This site asks a binder to satisfy several kinds of chemistry at once. Acidic and basic side chains lie close to a greasy, aromatic patch, so a charge that suits one neighbor may repel another. Beside them run a loop of very small residues, which offers little to grip, and a polar helix face that wants hydrogen-bonding partners.

The target is a KTSC domain-containing protein from Enterobacterales, and the sequence shown may be one domain of it. The binder is a nanobody. Every structure and every change in binding below is a model's prediction, not a laboratory result. Both chains are numbered sequentially from their first residue, so the nanobody numbers may differ from antibody schemes.

Target sequence: MERYKNLGGTSGVVCYEIAGDAITVEFQDGSAYLYNSMKPGLRAVQQMQQLASTGRGLNSFINTRVRKNYARKLR

Starting nanobody, the first parent sequence: QVQLVESGGGLVQAGGSLRLSCAVSGRTFSTNAVGWFRQAPGKEREFVATIWWRRGNTLYADSVKGRFTISRDTAKNMVFLQMNSLKIEDTALYYCAVNEDKFQDGYNKPEKYDYWGQGTQVTVSS

Predicted starting complex, target first:
């Protein structure tokens, strides 16, 4: 997984992994969630991939637009 | 259904130390993060520090880095704030607060915390 830059400094996101039309996100508690074209959908995942790579806004997007609409909890 | 009780406040001279405690009770299994905030008269509530419950990672306000240490005891459901090298500007009512939503962003913002204690007063004199 790649470390999230956390340019804002206050995010609960630690790291992520981009693979095809999906993204895996790990939070401060060590849990990790898979997001894909099924949940939350391709447009949302593409936005998450862009925000993850940028290092700003991913957690805000999850909080406001995605919430619990992940495809699977990995751990 | 989470209850928070702060303790350990008081009067202390500048340069001194004080240790605050926060007892967390009720539905504690959903606790994601616990934060300390403070409010001086006439000012908005200000972020001090946060600890993520499960792994113990921490976040500090720049104004307290190197002087304050947040810690927790998961067995006793307690959170602590060790305050060293206290300054007059640290005078405030100190609150602990619980966040229960791991998908939350902005752990330095009081509106992101779900439950609050009533606060404990810290007064730093010269």
């Amino acid at each position: 997984m790649e470390r999230y830059k956390n340019l804002g400094g206050t995010s609960g996101v630690v790291c992520y992994e981009i693979a095809g039309d999906a993204i895996t996100v790990e939070f401060q508690d060590g849990s990790a969630y898979l997001y894909n074209s099924m949940k939350p959908g391709l447009r949302a995942v593409q936005q998450m991939q862009q925000l993850a790579s940028t290092g700003r806004g991913l957690n805000s997007f999850i909080n406001t637009r995605v919430r619990k609409n992940y495809a699977r909890k990995l751990r | 259904q989470v209850q928070l009780v702060e303790s350990g406040g008081g009067l202390v001279q500048a340069g001194g130390s004080l240790r605050l405690s926060c007892a967390v009770s009720g539905r504690t299994f959903s606790t994601n993060a616990v934060g300390w905030f403070r409010q001086a008269p006439g000012k908005e509530r200000e972020f001090v520090a946060t600890i993520w419950w499960r792994r113990g990672n921490t976040l500090y306000a720049d104004s307290v880095k190197g002087r304050f240490t947040i810690s927790r005891d998961t067995a006793k459901n307690m959170v602590f704030l060790q305050m060293n090298s206290l300054k007059i500007e640290d005078t405030a009512l100190y609150y602990c607060a619980v966040n229960e939503d791991k998908f939350q962003d902005g752990y330095n913002k009081p509106e992101k915390y779900d439950y609050w204690g009533q606060g404990t007063q810290v007064t730093v004199s010269s």

In the starting complex, the nanobody's second loop (CDR2) places Trp52 and Asn57 at target Gln28, Arg54 at Asp29, Arg55 at Glu26, and Leu59 at Thr10. Its third loop (CDR3) pairs Asp101 with Arg67 and Lys102 with Asp29, and sets Phe103 among Phe27, Tyr33, Ile62, Lys68 and Tyr70. Residues 104 to 108 run along Asn59, Ser60, Asn63 and Thr10.

## Variant 1: position 106

Q: The edit is glycine 106 to alanine, in CDR3. Gly106 makes only a slight contact with target Thr10. What does one added methyl group do?

A: It is predicted to stabilize the complex, so alanine joins the parent sequence. Ala106 now shares a backbone-to-backbone hydrogen bond with Thr10. Alanine is less flexible than glycine, which may help the loop settle.

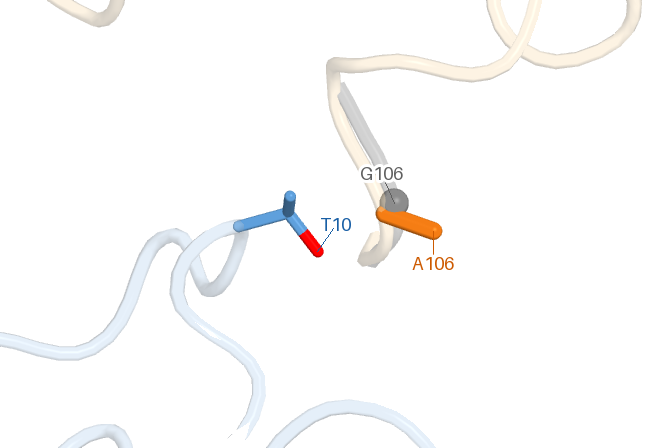
Glycine 106 to alanine beside target Thr10, with the old side chain in gray, the new one in orange and the target's residues in blue. Throughout, dashed lines are the polar contacts of just the one model drawn; the text follows the consensus of the predictions, so the two can differ.

## Variant 2: positions 32 and 54

Q: Two edits come together: asparagine 32 to leucine in CDR1 and arginine 54 to phenylalanine in CDR2. Asn32 brushes target Asp29, and Arg54 packs against it. How do two greasy side chains fare here?

A: The variant is much less likely to bind, by the model, and the parent sequence stays. No new contacts can be read, because the predicted placement is unreliable. Greasy side chains offer an acidic residue no charge or hydrogen bond, a possible reason, though the two edits cannot be separated.

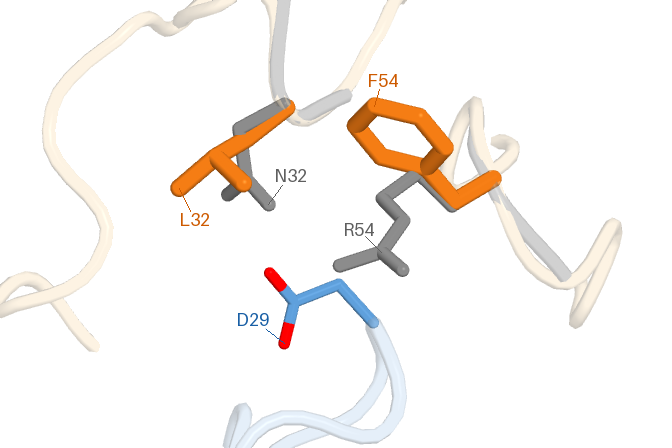
Arginine 54 to phenylalanine and asparagine 32 to leucine near target Asp29, with the variant laid onto the earlier design's pose.

## Variant 3: positions 104 and 106

Q: The edits are glutamine 104 to asparagine and alanine 106 back to glycine. Gln104 hydrogen-bonds to target Asn59 through its backbone and also to Asn63. Ala106 holds its backbone bond with Thr10. What changes?

A: Predicted affinity is essentially unchanged, and the parent sequence stays. Asn104 keeps the Asn59 bond but not the one to Asn63, perhaps because its side chain is shorter. Gly106 keeps the bond to Thr10, so that bond does not depend on alanine. Elsewhere, Arg55 no longer packs on Asp29 and Gly30.

## Variant 4: positions 54 and 104

Q: Now arginine 54 becomes histidine and glutamine 104 becomes lysine. Arg54 packs on target Asp29; Gln104 bonds to Asn59 through its backbone and to Asn63. Can this pair of edits hold the site?

A: The modelled interaction gets stronger, and both edits enter the parent sequence. His54 still packs on Asp29, and Lys104 keeps the backbone bond to Asn59 while the Asn63 bond goes. Trp52 now also packs on Gly12. Arg55 shifts from Asp29 and Gly30 to Val14 and hydrogen-bonds to the backbone of Gln28, while Tyr107 leaves Gly12. Histidine remains polar beside an acid, which may help, but the gain belongs to the pair.

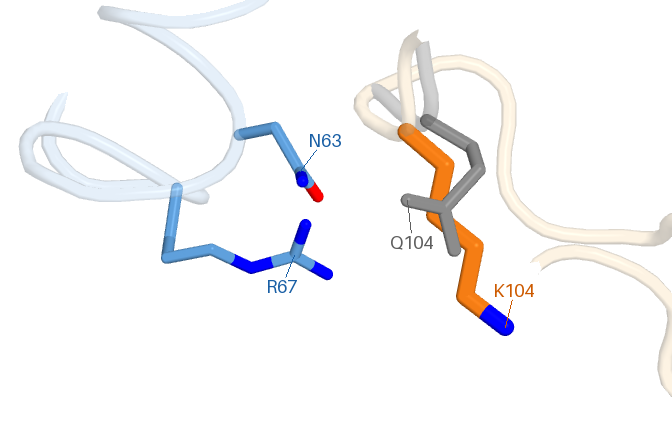
Glutamine 104 to lysine, with target Asn63 and Arg67.

## Variant 5: positions 29, 52, 99 and 104

Q: Four edits arrive at once: phenylalanine 29 to tyrosine, tryptophan 52 to phenylalanine, asparagine 99 to proline, and lysine 104 to asparagine. Phe29 and Asn99 have no steady target contact. Trp52 packs on target Gly12 and Gln28, and Lys104 keeps its backbone bond to Asn59. What happens?

A: A large predicted loss follows, and the parent sequence stands. The model does not settle on a trustworthy arrangement. Proline is rigid and may disturb CDR3, but any of the four edits could be responsible.

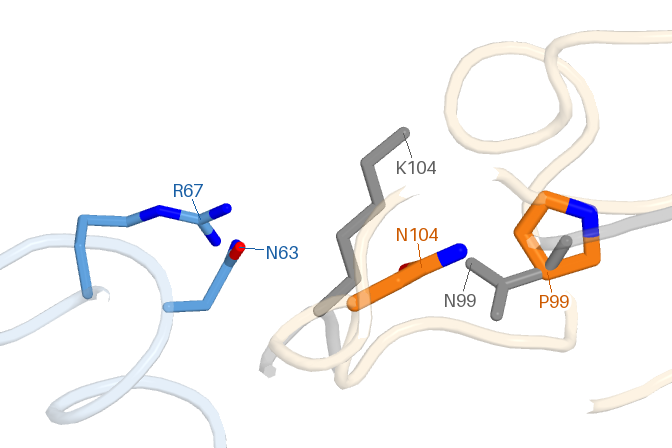
Lysine 104 to asparagine and asparagine 99 to proline near target Asn63 and Arg67, with the variant laid onto the earlier design's pose.

## Variant 6: position 52

Q: Here tryptophan 52 to phenylalanine stands alone. Trp52 packs on target Gly12 and Gln28. Is a smaller aromatic ring enough?

A: In this parent sequence, no: predicted affinity falls steeply, and tryptophan stays. The new ring's contacts cannot be trusted. Phenylalanine has less surface to offer, which may matter, but so mild an edit with so large an effect is not fully explained by the contacts.

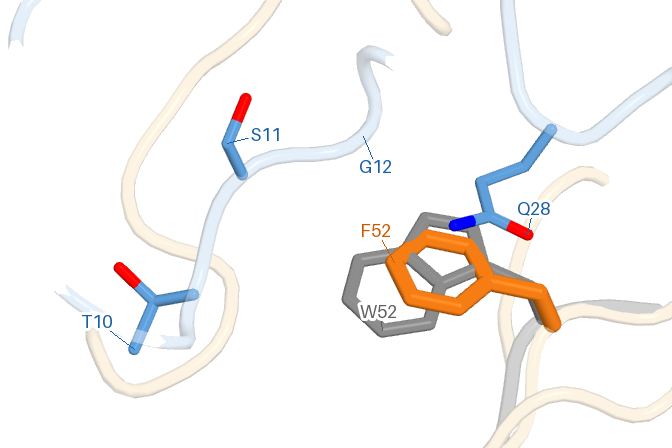
Tryptophan 52 to phenylalanine, with target Thr10, Ser11, Gly12 and Gln28.

## Variant 7: position 55

Q: Arginine 55 to methionine is the only edit. Arg55 forms a salt bridge with target Glu26, packs on Val14 and Gln28, and hydrogen-bonds to the backbone of Gln28. Can a long, uncharged side chain take over?

A: The edit is predicted to destabilize the complex severely, so arginine remains. There is no dependable pose to inspect. Methionine carries no charge and cannot form the salt bridge with Glu26, which is the likeliest reason.

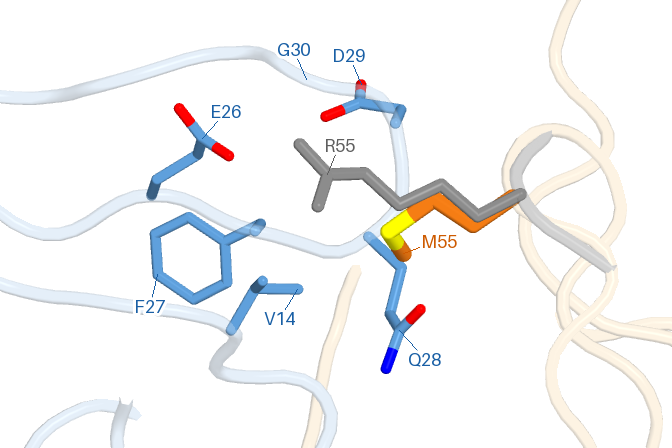
Arginine 55 to methionine near target Val14, Glu26, Phe27, Gln28, Asp29 and Gly30, with the variant laid onto the earlier design's pose.

## Variant 8: positions 59, 103, 104 and 105

Q: The edits are leucine 59 to asparagine, phenylalanine 103 to asparagine, lysine 104 to tyrosine, and aspartate 105 to histidine. Leu59 packs on target Thr10. Phe103 sits among Phe27, Tyr33, Ile62, Lys68 and Tyr70, and its backbone bonds to Asn59, as does that of Lys104. Asp105 packs on Asn59 and Ser60 and hydrogen-bonds to Asn63. What survives?

A: By the model, this variant is far less likely to bind, and none of its edits is kept. The new contacts are left undefined. Asparagine is a poor match for the greasy surroundings of Phe103, a plausible contributor among four edits.

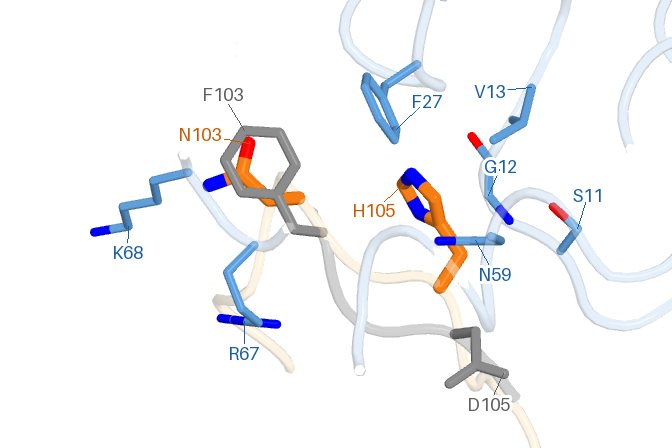
Phenylalanine 103 to asparagine and aspartate 105 to histidine near target Ser11, Gly12, Val13, Phe27, Asn59, Arg67 and Lys68, with the variant laid onto the earlier design's pose.

## Variant 9: positions 52, 104, 106 and 108

Q: Tryptophan 52 to phenylalanine returns with lysine 104 to asparagine, alanine 106 to glycine and asparagine 108 to glycine. Trp52 packs on target Gly12 and Gln28, Lys104 bonds to Asn59 and Ala106 to Thr10 through their backbones, and Asn108 packs on Thr10. Does the company alter the result?

A: The modelled interaction becomes much weaker, and the parent sequence is unchanged. The new interface cannot be read with confidence. The edit at 52 already fails alone in this parent sequence, so the result says little about the others, though two added glycines may loosen CDR3.

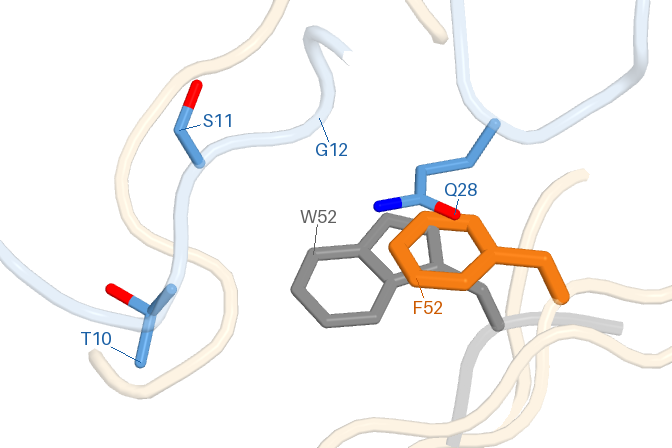
Tryptophan 52 to phenylalanine, with target Thr10, Ser11, Gly12 and Gln28.

## Variant 10: positions 103 and 107

Q: Phenylalanine 103 becomes tyrosine and tyrosine 107 becomes lysine. Phe103 packs among target Phe27, Tyr33, Ile62, Lys68 and Tyr70 and bonds to Asn59 through its backbone. Tyr107 shares a backbone-to-backbone bond with Thr10. What do a hydroxyl group and a new charge bring?

A: They bring a large predicted loss, and both old residues stay. The model offers no firm replacement contacts. The polar hydroxyl may sit badly in Phe103's mostly greasy surroundings, but the lysine could equally be at fault.

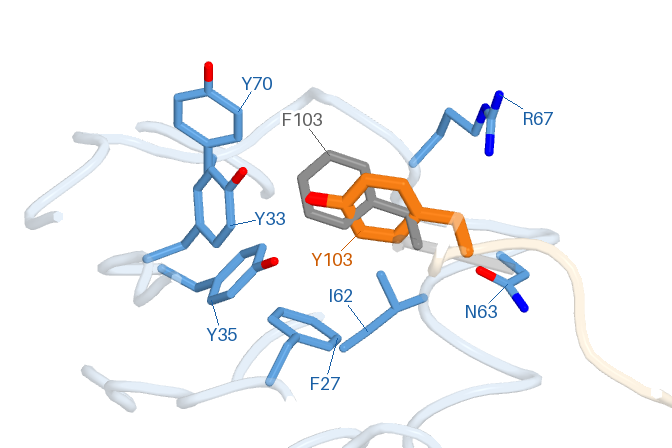
Phenylalanine 103 to tyrosine, with target Phe27, Tyr33, Tyr35, Ile62, Asn63, Arg67 and Tyr70.

## Variant 11: positions 54 and 104

Q: Histidine 54 becomes lysine while lysine 104 becomes leucine. His54 packs on target Asp29, and Lys104 bonds to Asn59 through its backbone. Does a full positive charge beside Asp29 help?

A: Not in this combination: the complex is predicted to be strongly destabilized, and the parent sequence holds. Its new contacts are too uncertain to describe. Lysine should suit an acidic neighbor, so charge at 54 does not explain the loss. Leucine removes a polar side chain at 104, but the cause stays open.

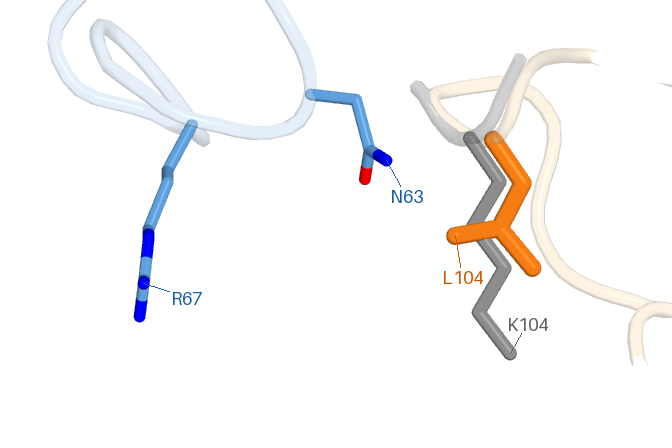
Lysine 104 to leucine, with target Asn63 and Arg67.

## Variant 12: position 52

Q: Tryptophan 52 to threonine is tested alone. Trp52 packs on target Gly12 and Gln28. Can a small polar side chain serve?

A: Predicted affinity drops sharply, and tryptophan is retained. No reliable threonine contacts emerge. Threonine is small and has no aromatic ring, so it probably covers too little of this surface.

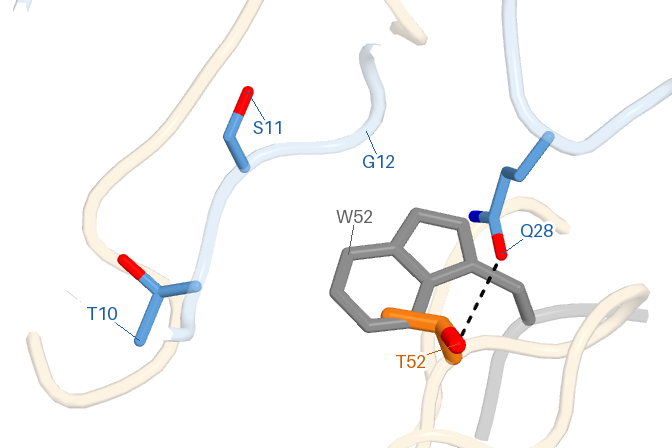
Tryptophan 52 to threonine, with target Thr10, Ser11, Gly12 and Gln28.

## Variant 13: position 105

Q: Aspartate 105 to tyrosine is the sole edit. Asp105 packs on target Asn59 and Ser60 and hydrogen-bonds to Asn63. What does a large aromatic residue do on this polar face?

A: The variant is much less likely to bind, by the model, and aspartate stays. How tyrosine would sit is unclear. It is far bulkier than aspartate and lacks its charge, so it may not fit where the small acid does.

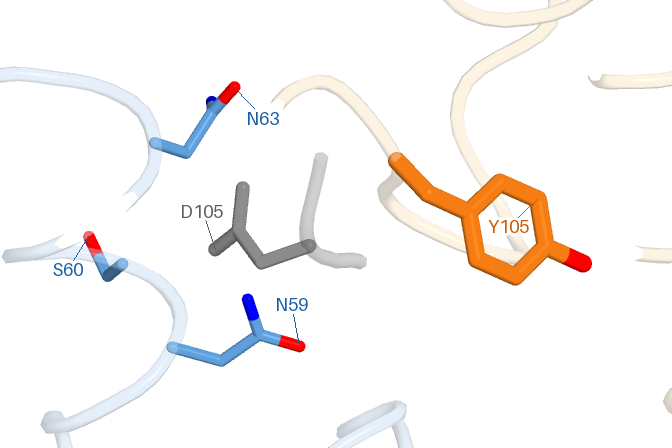
Aspartate 105 to tyrosine near target Asn59, Ser60 and Asn63, with the variant laid onto the earlier design's pose.

## Variant 14: positions 52, 54, 102 and 104

Q: The edits are tryptophan 52 to phenylalanine, histidine 54 to arginine, lysine 102 to glycine, and lysine 104 to asparagine. Trp52 packs on target Gly12 and Gln28, His54 on Asp29, and Lys104 bonds to Asn59 through its backbone. Lys102 forms a salt bridge with Asp29, hydrogen-bonds to Ser31 and Tyr33, and packs on Phe27, though the like charge of Lys73 is close. Is Lys102 worth its awkward neighbor?

A: The set brings a severe predicted loss and is dropped. Its interface is not resolved. Glycine has no side chain with which to form the salt bridge to Asp29, a likely contributor, but the edit at 52 is already harmful alone in this parent sequence.

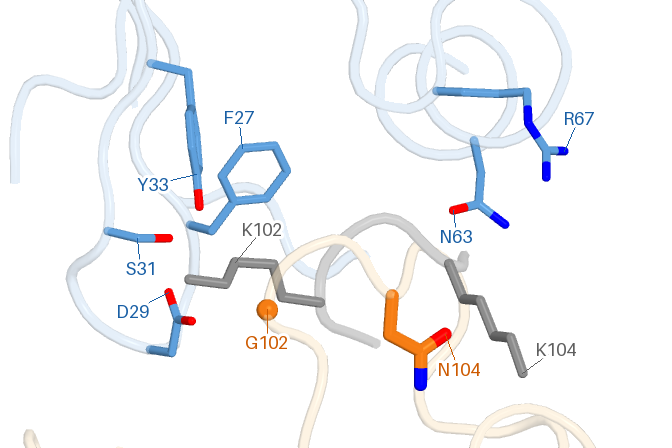
Lysine 102 to glycine and lysine 104 to asparagine, with target Phe27, Asp29, Ser31, Tyr33, Asn63 and Arg67.

## Variant 15: positions 54, 59, 107 and 108

Q: Histidine 54 to leucine, leucine 59 to valine, tyrosine 107 to phenylalanine and asparagine 108 to serine are made together. His54 packs on target Asp29. Leu59 and Asn108 pack on Thr10, and Tyr107 bonds to it backbone to backbone. Do these modest edits add up?

A: They add up to a much weaker modelled interaction, and the parent sequence remains. What replaces the old contacts is uncertain. Leucine gives Asp29 no polar partner, which may contribute, but no single edit can be blamed.

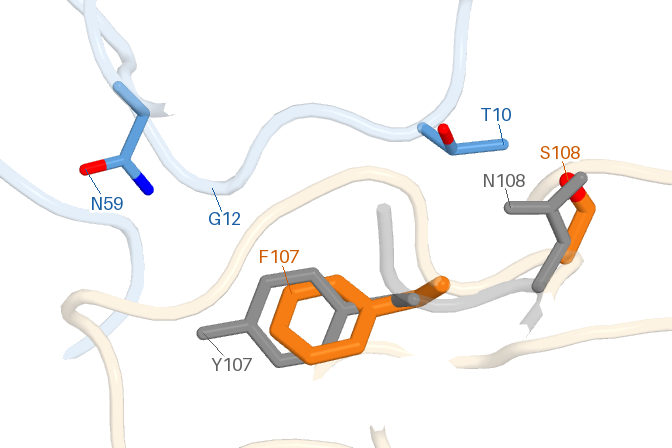
Tyrosine 107 to phenylalanine and asparagine 108 to serine, with target Thr10, Gly12 and Asn59.

## Variant 16: positions 107 and 112

Q: Tyrosine 107 and lysine 112 both become tryptophan. Tyr107 shares a backbone bond with target Thr10, and Lys112 only grazes Asn63. Is there room for more aromatic surface?

A: The pair is predicted to destabilize the complex strongly, and neither edit is kept. The model cannot place the new side chains dependably. Two bulky rings may crowd this edge, though which one matters is unknown.

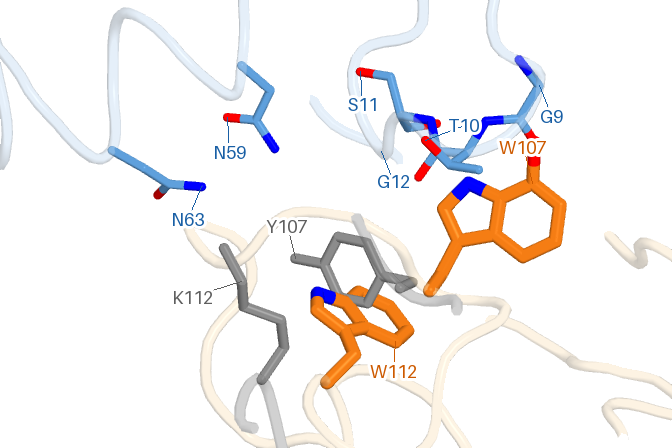
Tyrosine 107 to tryptophan and lysine 112 to tryptophan, with target Gly9, Thr10, Ser11, Gly12, Asn59 and Asn63.

## Variant 17: positions 52, 59, 106 and 112

Q: Four edits combine: tryptophan 52 to phenylalanine, leucine 59 to isoleucine, alanine 106 to asparagine, and lysine 112 to threonine. Trp52 packs on target Gly12 and Gln28, Leu59 packs on Thr10, Ala106 bonds to Thr10 through its backbone, and Lys112 grazes Asn63. What does the set do?

A: It is predicted to stabilize the complex greatly, and all four edits enter the parent sequence. Phe52, Ile59 and Asn106 keep their predecessors' contacts, while Thr112 has no steady one. Tyr107, itself unedited, now packs on Ser11 and Gly12, and this added aromatic contact may help. Phenylalanine 52 fails alone yet is accepted here, so its effect depends on its companions; which of them matters is not shown.

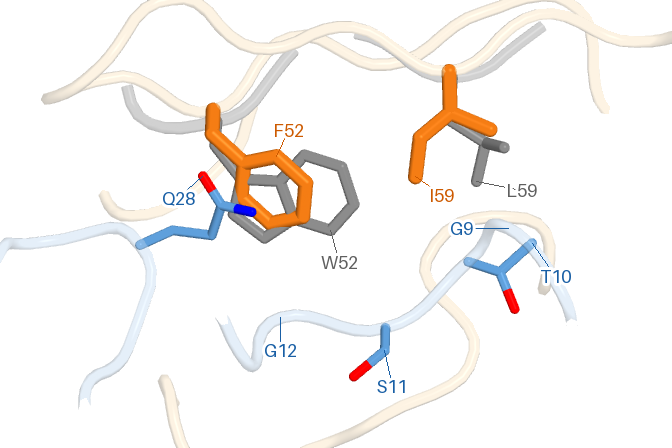
Tryptophan 52 to phenylalanine and leucine 59 to isoleucine, with target Gly9, Thr10, Ser11, Gly12 and Gln28.

## Variant 18: positions 32, 52, 55 and 107

Q: The edits are asparagine 32 to lysine, phenylalanine 52 to leucine, arginine 55 to tryptophan, and tyrosine 107 to phenylalanine. Asn32 brushes target Asp29, and Phe52 packs on Gly12 and Gln28. Arg55 holds its salt bridge with Glu26 and its bond to the backbone of Gln28. Tyr107 bonds to Thr10 and packs on Ser11 and Gly12. What gives?

A: Predicted affinity falls heavily, and the parent sequence stays. No sound picture of the new contacts is available. Tryptophan cannot replace arginine's charge opposite Glu26, in keeping with the methionine result, but the other edits may also contribute.

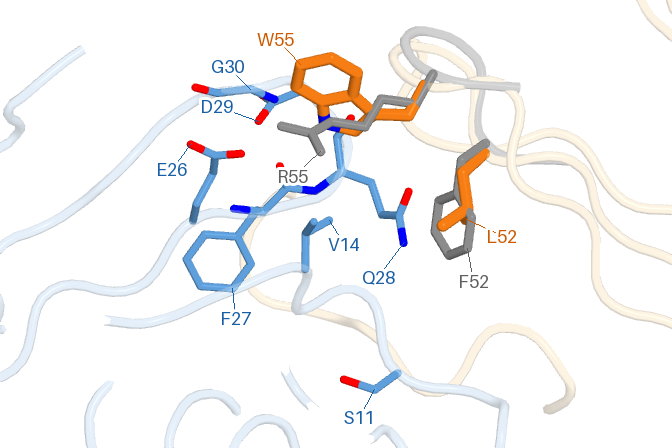
Arginine 55 to tryptophan and phenylalanine 52 to leucine near target Ser11, Val14, Glu26, Phe27, Gln28, Asp29 and Gly30, with the variant laid onto the earlier design's pose.

## Variant 19: positions 52, 103, 105 and 107

Q: Phenylalanine 52 returns to tryptophan, with phenylalanine 103 to leucine, aspartate 105 to alanine, and tyrosine 107 to tryptophan. Phe52 packs on target Gly12 and Gln28. Phe103 sits among Phe27, Tyr33, Ile62, Arg67, Lys68 and Tyr70. Asp105 hydrogen-bonds to Asn63 and to the backbone of Ser60, and Tyr107 packs on Ser11 and Gly12. Can the site absorb all four?

A: The model expects far poorer binding, and the parent sequence is kept. The altered interface is not clearly defined. Alanine cannot make aspartate's side-chain hydrogen bonds, and leucine lacks an aromatic ring; either may contribute, but the edits are not separated.

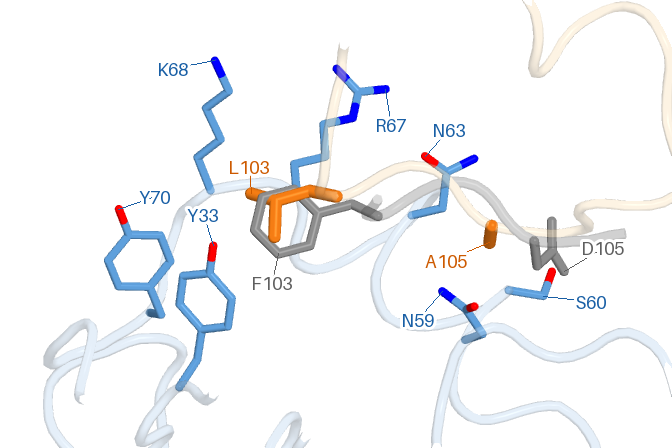
Phenylalanine 103 to leucine and aspartate 105 to alanine, with target Tyr33, Asn59, Ser60, Asn63, Arg67, Lys68 and Tyr70.

## The overall best

The best design is variant 17, which also carries histidine 54 and lysine 104 from variant 4. It is predicted to bind far better than the starting nanobody, and the model is confident of its interface. Whether it binds in reality is unknown.

Best nanobody sequence: QVQLVESGGGLVQAGGSLRLSCAVSGRTFSTNAVGWFRQAPGKEREFVATIFWHRGNTIYADSVKGRFTISRDTAKNMVFLQMNSLKIEDTALYYCAVNEDKFKDNYNKPETYDYWGQGTQVTVSS

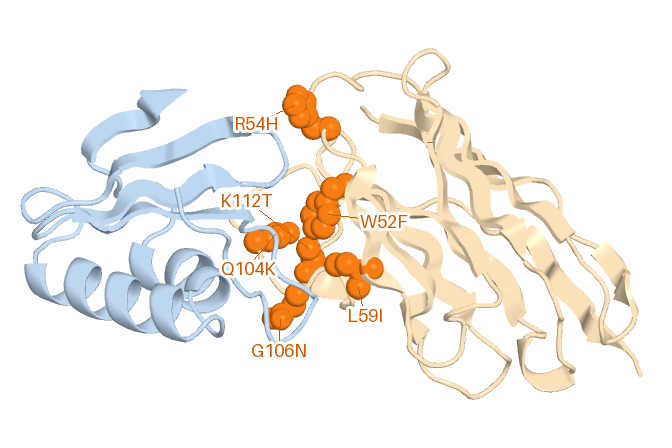
The whole final complex, with the target in pale blue, the binder in pale orange, and the side chains that differ from the start as orange spheres.

## What this target wants from a binder

The predictions most clearly favor arginine at binder position 55, opposite target Glu26, and a small acid at 105, facing Asn59, Ser60 and Asn63. Single edits to methionine and tyrosine, respectively, are costly there. Position 52 favors an aromatic side chain against Gly12 and Gln28. Threonine fails alone, while the choice between tryptophan and phenylalanine depends on the rest of the sequence.

Other preferences rest on combined edits and are less certain. Position 103 appears to want phenylalanine in its greasy, aromatic surroundings, since variants with asparagine, tyrosine or leucine all fail. Lysine at 102 suits Asp29 despite nearby Lys73. Histidine at 54 sits well beside Asp29, where variants with greasy replacements fail. Leucine or isoleucine at 59 and tyrosine at 107 suit the small-residue loop around Thr10. At 104 and 106 the target is met through the binder's backbone, so side-chain preferences there are harder to read, although alanine alone improves on glycine at 106. Asp101, paired with Arg67, and Asn57, bonded to Gln28, are never edited and are reasonable to keep.

The predictions advise against removing the charge at 55, placing bulk at 105, or shrinking 52 to a small polar residue. They also advise retesting an edit when its surroundings change, as phenylalanine 52 shows.